Engineer: The target is an archaeal protein-glutamate methylesterase/protein-glutamine glutaminase.

Target sequence: MTKTVMVVDDVPDVLTSIVQILDANRYKTIKAKDGQECLEELKVEIPDVILLDIMMPGLTTQEILDNIDRDRRLAEVKIIFMTAIHLLEAEERGLLASQRVVGFIEKPFSIKRMLDAIEKNT

Starting minibinder: NKREERRIEQFSFLAQATQLVKDILKMIEKKKKSGDPRDDKTIKIFEEAVKKLEEKMKEYREELAQ

Computed backbone of the complex, before any changes:
Amino acid sequence: MTKTVMVVDDVPDVLTSIVQILDANRYKTIKAKDGQECLEELKVEIPDVILLDIMMPGLTTQEILDNIDRDRRLAEVKIIFMTAIHLLEAEERGLLASQRVVGFIEKPFSIKRMLDAIEKNT
Amino acid sequence: NKREERRIEQFSFLAQATQLVKDILKMIEKKKKSGDPRDDKTIKIFEEAVKKLEEKMKEYREELAQ
């Protein structure tokens, strides 16, 4: 079964590169440039996992999580954070409390680390 | 401070883009070495990705130098 990965990042060239790498590794991808676009795309298609950048303008990470939690269609969707903030800061902000958060990748990250995290959680 | 936040974003991009370029170039080299013609389209896509990342990196470095 082809797994679907949503990538949410507000830096266009990074987002495009990640999508191209995932496509080359046999994933179906959904891209979103911010939290609002992420939630809009989730109305149309349900991914297996979301790679979610924390440090984006617009909707807060907690607002995105809350919206996903309210949608029963998304009950099985997993989240891997992909971000410049350190793990201790994310823990202090309560972002790691949700069971759907299954991974945390600090930027700058290697492609190998990203692919390993996705494989472990799909 | 918006100016410092912008500078942090630019440095953060440069760090991530540098890692991506390094990794993508290794993937290109490996695929060229194996010689599988089924990889030709992917190699072109990856080469264009590196070009776009390097152009943006140059733009950010010039902005930071001001």

Analyst: All structures and changes in binding here are computational predictions, not measurements.

Engineer: What happens with Gln16Val, in the binder's first helix?

Analyst: It is predicted to diminish binding greatly. Gln16 rests against the target's Val14, Pro108 and Phe109, and hydrogen bonds to the Phe109 backbone. With valine, the binder has no reliable placement, so there are no new contacts to read. Valine is shorter and has no amide, which suggests that both reach and hydrogen bonding matter at this target loop. The starting design remains the parent.

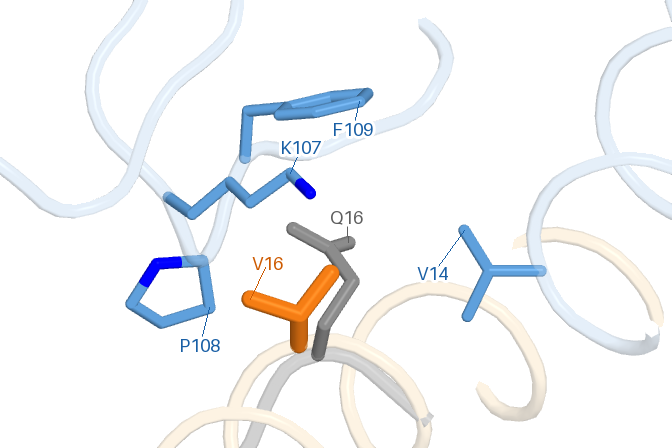
Gln16Val laid onto the parent's pose near target Val14, Lys107, Pro108 and Phe109, with the old side chain gray, the new one orange and target residues blue. The close-ups each come from a single predicted structure, whose polar contacts are dashed; some don't hold up in repeat predictions, and the text doesn't count them.

Engineer: How about Leu20Phe + Glu54Lys, one in each helix?

Analyst: That pair is predicted to diminish binding. The binder's Leu20 sits against target Val14 and Ile111. Phenylalanine keeps Ile111 but leaves Val14, reaching Ser17, Ile18 and Phe109 instead. Binder position 54 makes no lasting contact with either side chain. The ring may fit less well despite its wider reach, but its effect can't be separated from the charge reversal.

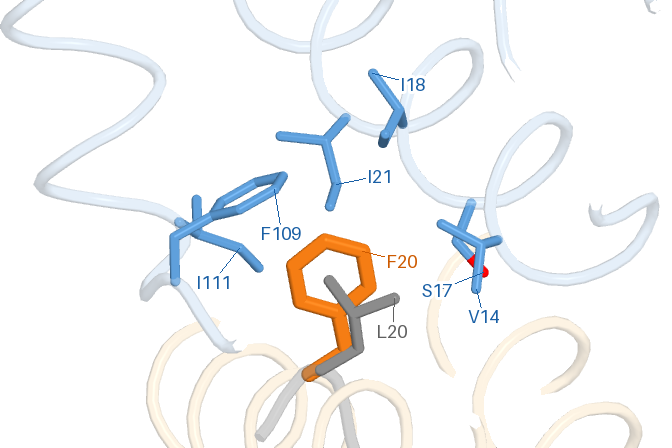
Leu20Phe with target Val14, Ser17, Ile18, Ile21, Phe109 and Ile111.

Engineer: And Gln16Phe?

Analyst: Predicted binding is diminished. The ring covers the same target residues as glutamine and adds Lys107, but the hydrogen bond to Phe109 disappears, and the binder's Ala15 comes off target Pro108. The loss is milder than with valine, so a longer side chain may preserve useful packing without making up for the amide.

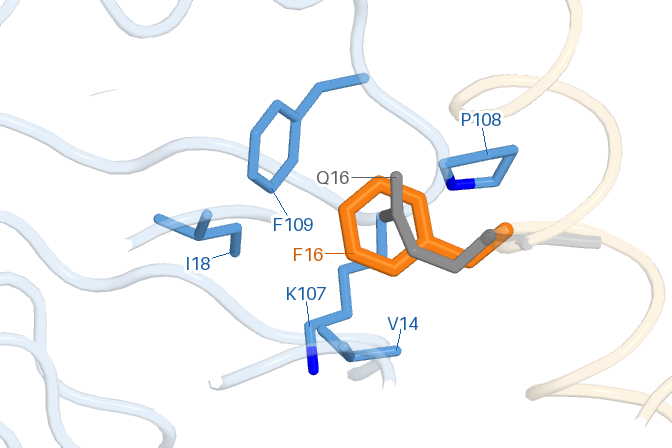
Gln16Phe beside target Val14, Ile18, Lys107, Pro108 and Phe109.

Engineer: What does Gln16Val + Leu20Ile do?

Analyst: It is predicted to diminish binding sharply. In the parent, both residues lie against target Val14, while this candidate has no dependable bound arrangement. Gln16Val does the same alone, so the result says little about isoleucine at position 20.

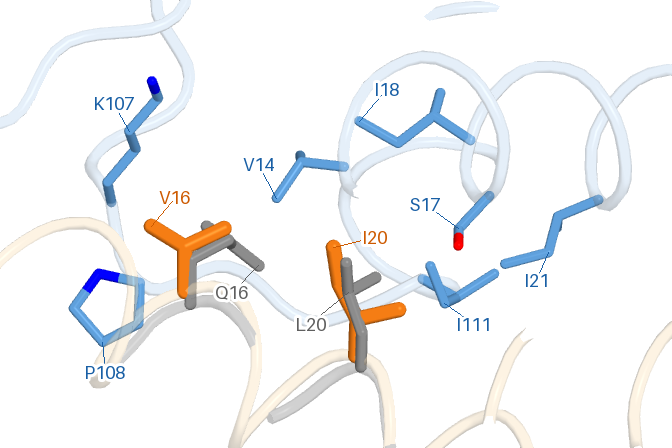
Gln16Val + Leu20Ile amid target residues including Val14, Ile18, Pro108 and Ile111.

Engineer: What about Ala15Ile + Lys52Ala?

Analyst: Modelled binding is greatly diminished. Ala15, in the binder's first helix, touches target Pro108, and Lys52, in the second, only grazes target Asp13. The candidate can't be placed with confidence. Isoleucine might crowd the proline, or removing lysine might cost an attraction to the aspartate, but neither mutation is seen alone.

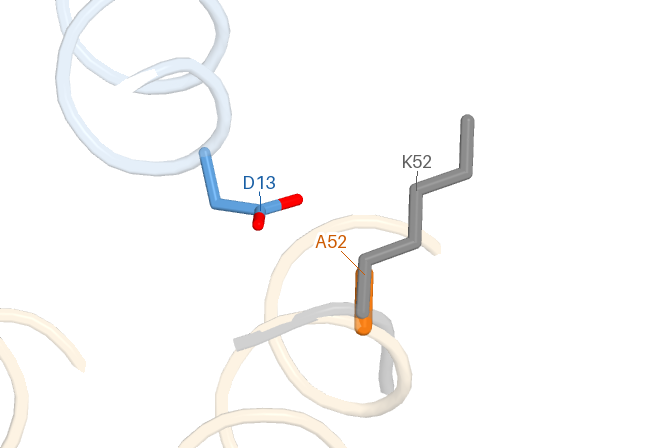
Lys52Ala laid onto the parent's pose near target Asp13.

Engineer: And Lys52Arg + Lys56Glu, both in the second helix?

Analyst: This too is predicted to diminish binding greatly. Both lysines skim target Asp13, and without them no trustworthy complex emerges. Arginine keeps the positive charge, whereas glutamate puts a negative one near the aspartate, so repulsion is plausible. Such faint contacts don't establish the cause, though, and Lys52 itself may matter.

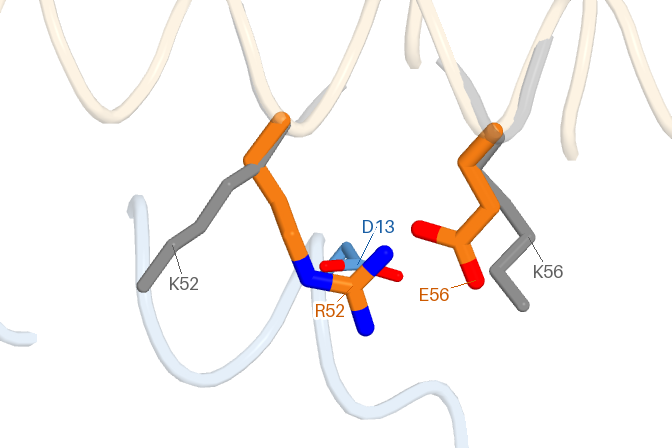
Lys52Arg + Lys56Glu superimposed on the parent's pose beside target Asp13.

Engineer: How does Gln16Phe + Leu20Phe fare?

Analyst: It is expected to diminish binding severely. The parent's contacts with target Val14, Pro108, Phe109 and Ile111 give way to an uncertain placement. Each ring appears in an earlier candidate that still docks, so two bulky groups one helical turn apart may be more than this surface can accommodate.

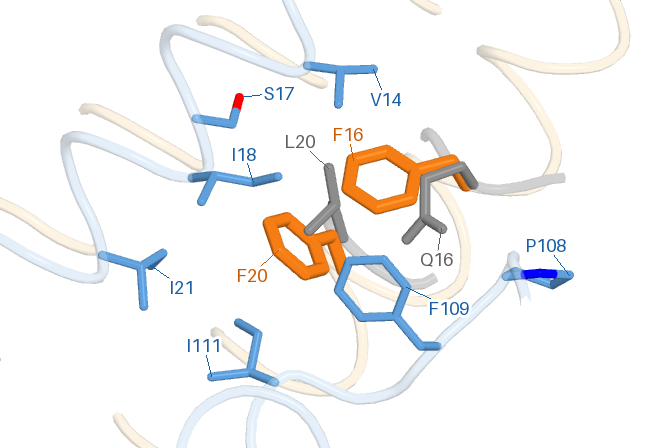
Gln16Phe + Leu20Phe with target residues including Val14, Pro108, Phe109 and Ile111.

Engineer: What comes of Glu9Arg, early in the first helix?

Analyst: It is predicted to boost binding. Neither glutamate nor arginine holds a steady contact with the target, so the contacts don't explain the gain. Reversing the charge could alter longer-range electrostatics or interactions within the helix. Arg9 is carried into the new parent.

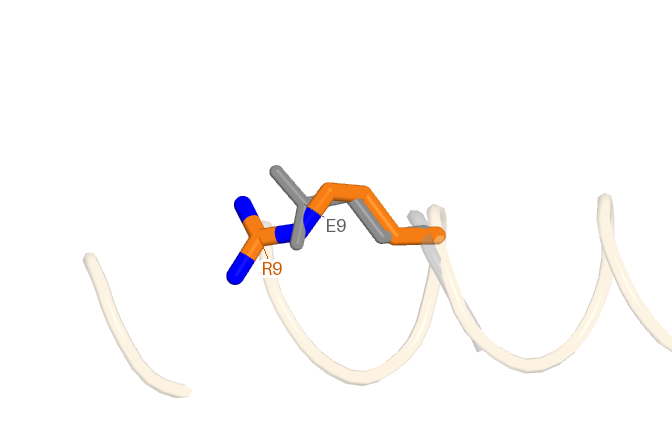
Glu9Arg, with no target residue close enough to be drawn.

Engineer: On that parent, what about Leu14Ile + Lys30Met?

Analyst: Together they boost predicted binding. Neither of these first-helix positions engages the target consistently, before or after. Elsewhere, the binder's Phe13 gains contact with target Asp13, and its Met27 with target Ile21. That hints at a subtle change in how the helix sits, though neither mutation can take the credit alone. Both join Arg9 in the parent.

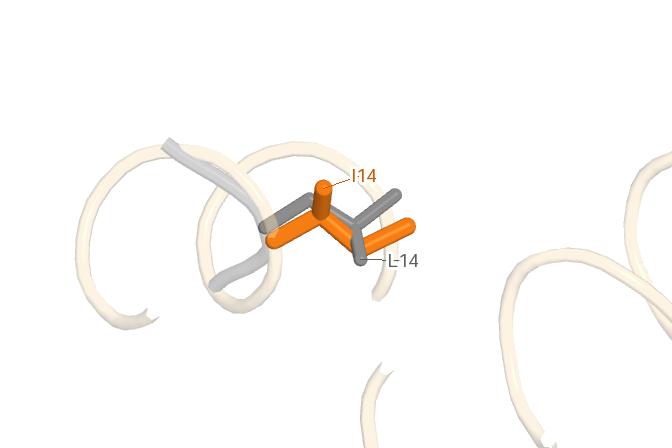
Leu14Ile, with no target residue near enough to appear.

Engineer: What is the effect of Gln19Ser + Leu20Phe?

Analyst: The pair is predicted to diminish binding. Gln19 leans on target Ser110, while serine instead hydrogen bonds to the backbone of target Phe109. Phe20 again spreads over the target's Ser17, Ile18, Phe109 and Ile111. Meanwhile, binder Gln16 loses target Val14, and binder Met27 loses target Ile21 and Ile111. The new local contacts seem to come at the expense of packing along the helix, and the parent stays.

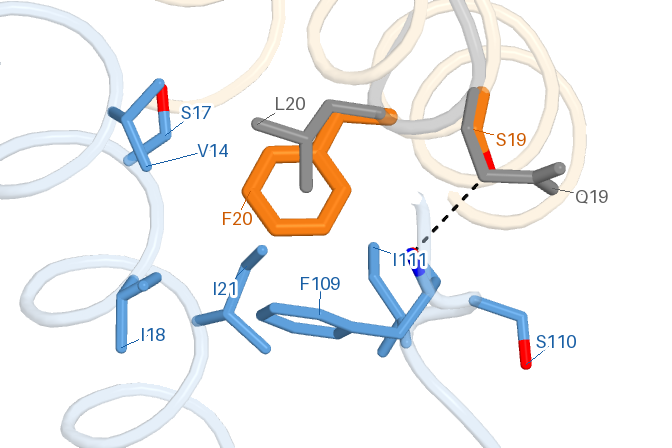
Gln19Ser + Leu20Phe near target residues including Ser17, Phe109, Ser110 and Ile111.

Engineer: And Phe13Tyr + Leu53Val?

Analyst: Binding is diminished in the prediction. Tyrosine keeps the first-helix ring against target Val11, Asp13 and Val14, and adds a hydrogen bond to Asp13. In the second helix, Leu53 rests on that aspartate, whereas the shorter valine only brushes it and Ser17. Binder Gln16 also loses target Val14, and binder Met27 loses target Ile111. Looser packing may outweigh the added bond, but either mutation could be responsible.

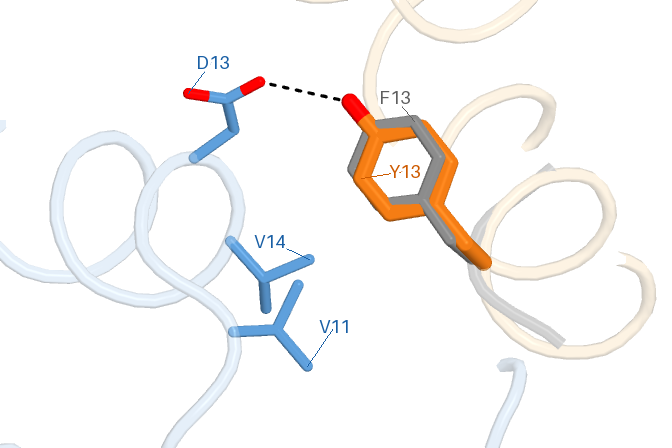
Phe13Tyr with target Val11, Asp13 and Val14.

Engineer: How does Ala15Ser + Ile24Leu compare?

Analyst: Predicted binding is about the same. Serine touches target Pro108 as alanine does, and leucine takes over isoleucine's contact with target Ile21. One side chain stays small and the other hydrophobic, which probably explains the tolerance. Neither is carried forward.

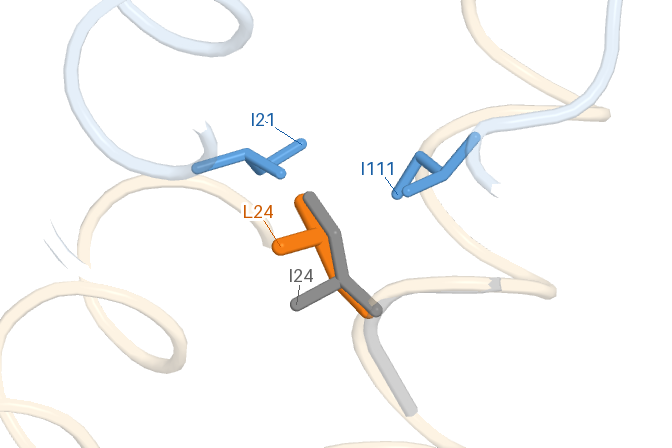
Ile24Leu beside target Ile21 and Ile111.

Engineer: What about Ala49Arg, in the second helix?

Analyst: It is predicted to boost binding. Alanine scarcely reaches the target's Ser17 and Gln20. Arginine forms a salt bridge with target Asp13, lies along Thr16 and Ser17, and hydrogen bonds to Gln20. A long, positively charged side chain appears well matched to this polar face of the target helix. The gain comes even though binder Gln16 and Leu20 both lose contact with target Val14. Arg49 enters the parent.

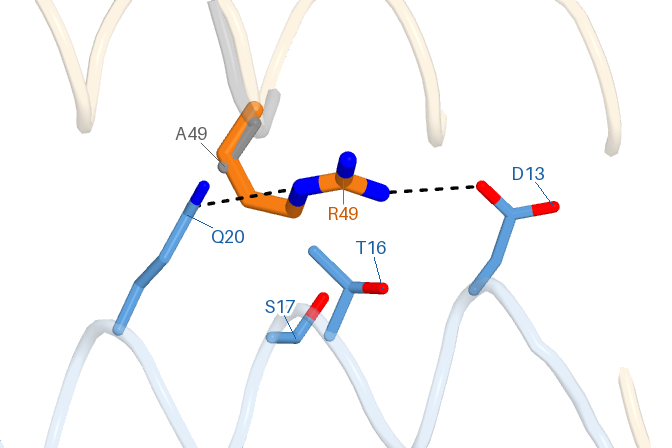
Ala49Arg with target Asp13, Thr16, Ser17 and Gln20.

Engineer: What does Ser12Glu + Ala15Val do?

Analyst: It leaves modelled binding essentially unchanged. In the first helix, Ser12 has no regular target partner, and glutamate only just reaches target Ala84. Valine maintains the contact with target Pro108. Position 15 can therefore take a small branched residue, at least in this pairing. The parent is retained.

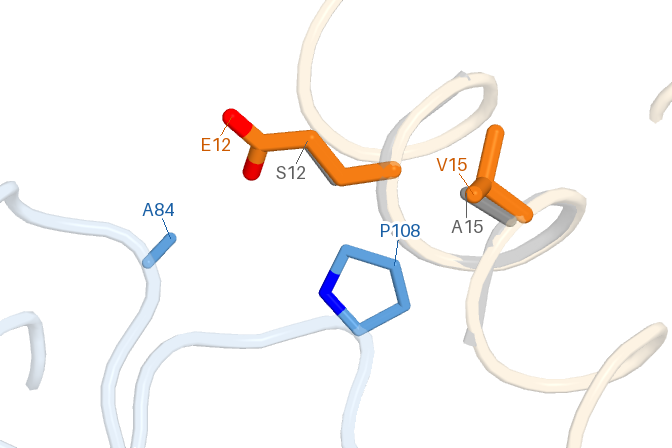
Ser12Glu + Ala15Val near target Ala84 and Pro108.

Engineer: And Phe46Leu, in the second helix?

Analyst: No real change in binding is predicted. Phe46 lies against target Ile21 and Ala24, while leucine makes only glancing contact with Gln20 and Ala24. The binder's Thr42 now meets target Ala24, which may offset the loss of the ring. The parent keeps Phe46.

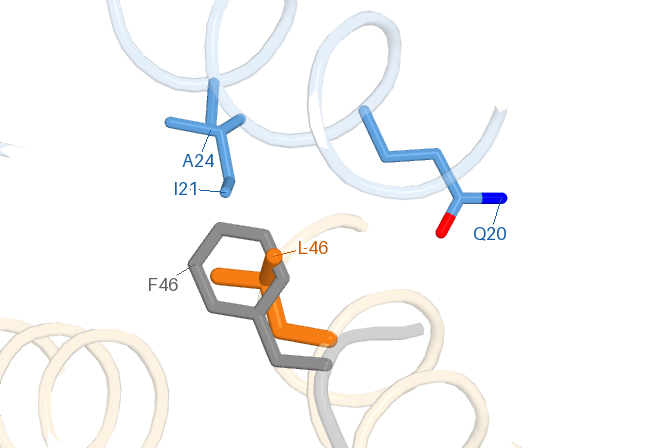
Phe46Leu with target Gln20, Ile21 and Ala24.

Engineer: What about Ile24Leu by itself?

Analyst: Predicted binding holds about level. Either side chain sits against target Ile21, suggesting that this spot accepts a hydrophobic residue of that size with either branching pattern. Ile24 stays.

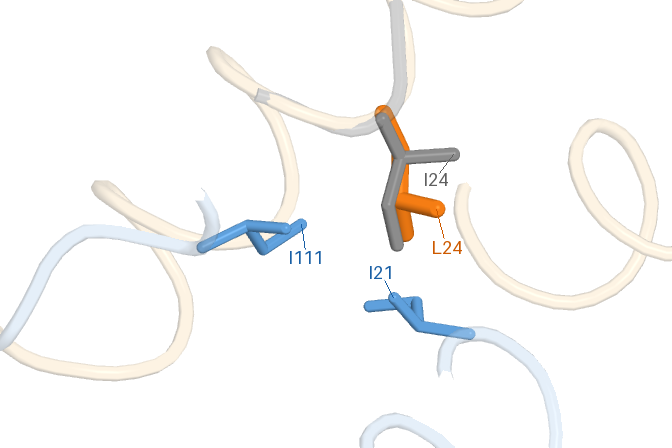
Ile24Leu near target Ile21 and Ile111.

Engineer: Which design comes out best overall?

Analyst: The one carrying Glu9Arg + Leu14Ile + Lys30Met + Ala49Arg. Together these mutations are predicted to boost binding greatly over the start, and the interface is modelled with confidence.

Final sequence: NKREERRIRQFSFIAQATQLVKDILKMIEMKKKSGDPRDDKTIKIFEERVKKLEEKMKEYREELAQ

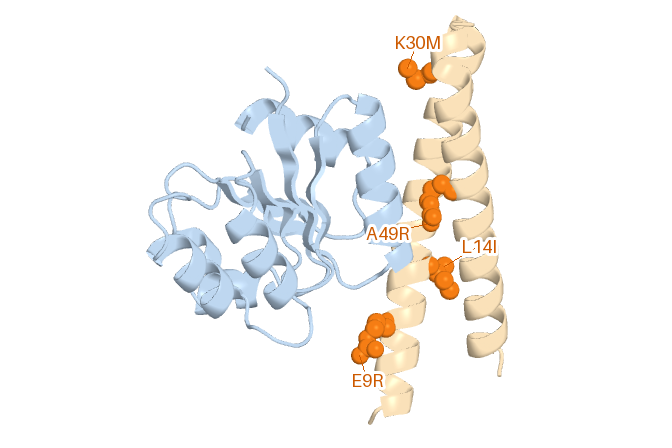
The whole final complex, with the target pale blue, the binder pale orange and the side chains that differ from the start as orange spheres.

Engineer: So what does this target want from a binder?

Analyst: The predictions favor a first helix that combines hydrophobic packing with hydrogen bonds to the target's backbone. Binder Gln16 bonds to target Phe109, and binder Asp23 to target Ile111. Glutamine at 16 has the clearest support, since valine and phenylalanine each diminish predicted binding on their own. Around these, the binder's Phe13, Leu20, Ile24 and Met27 cover the target's Val11, Val14, Ile21 and Ile111, while its Ala15 and Gln19 meet target Pro108 and Ser110.

On the second helix, they favor arginine at 49, long enough to span target Asp13 to Gln20, with binder Ile45, Phe46 and Leu53 packing nearby. Arg9 and the Ile14 and Met30 pair are also favored, without steady target contacts. There appears to be room for serine or valine at binder position 15, and for leucine at 24 or 46.

The predictions argue against hydrophobic replacements for Gln16. With less certainty, because the mutations come in pairs, they also disfavor phenylalanine at 20, tyrosine at 13 with valine at 53, isoleucine at 15 with alanine at 52, and arginine at 52 with glutamate at 56. An added contact is best judged alongside what the rest of the interface gives up for it.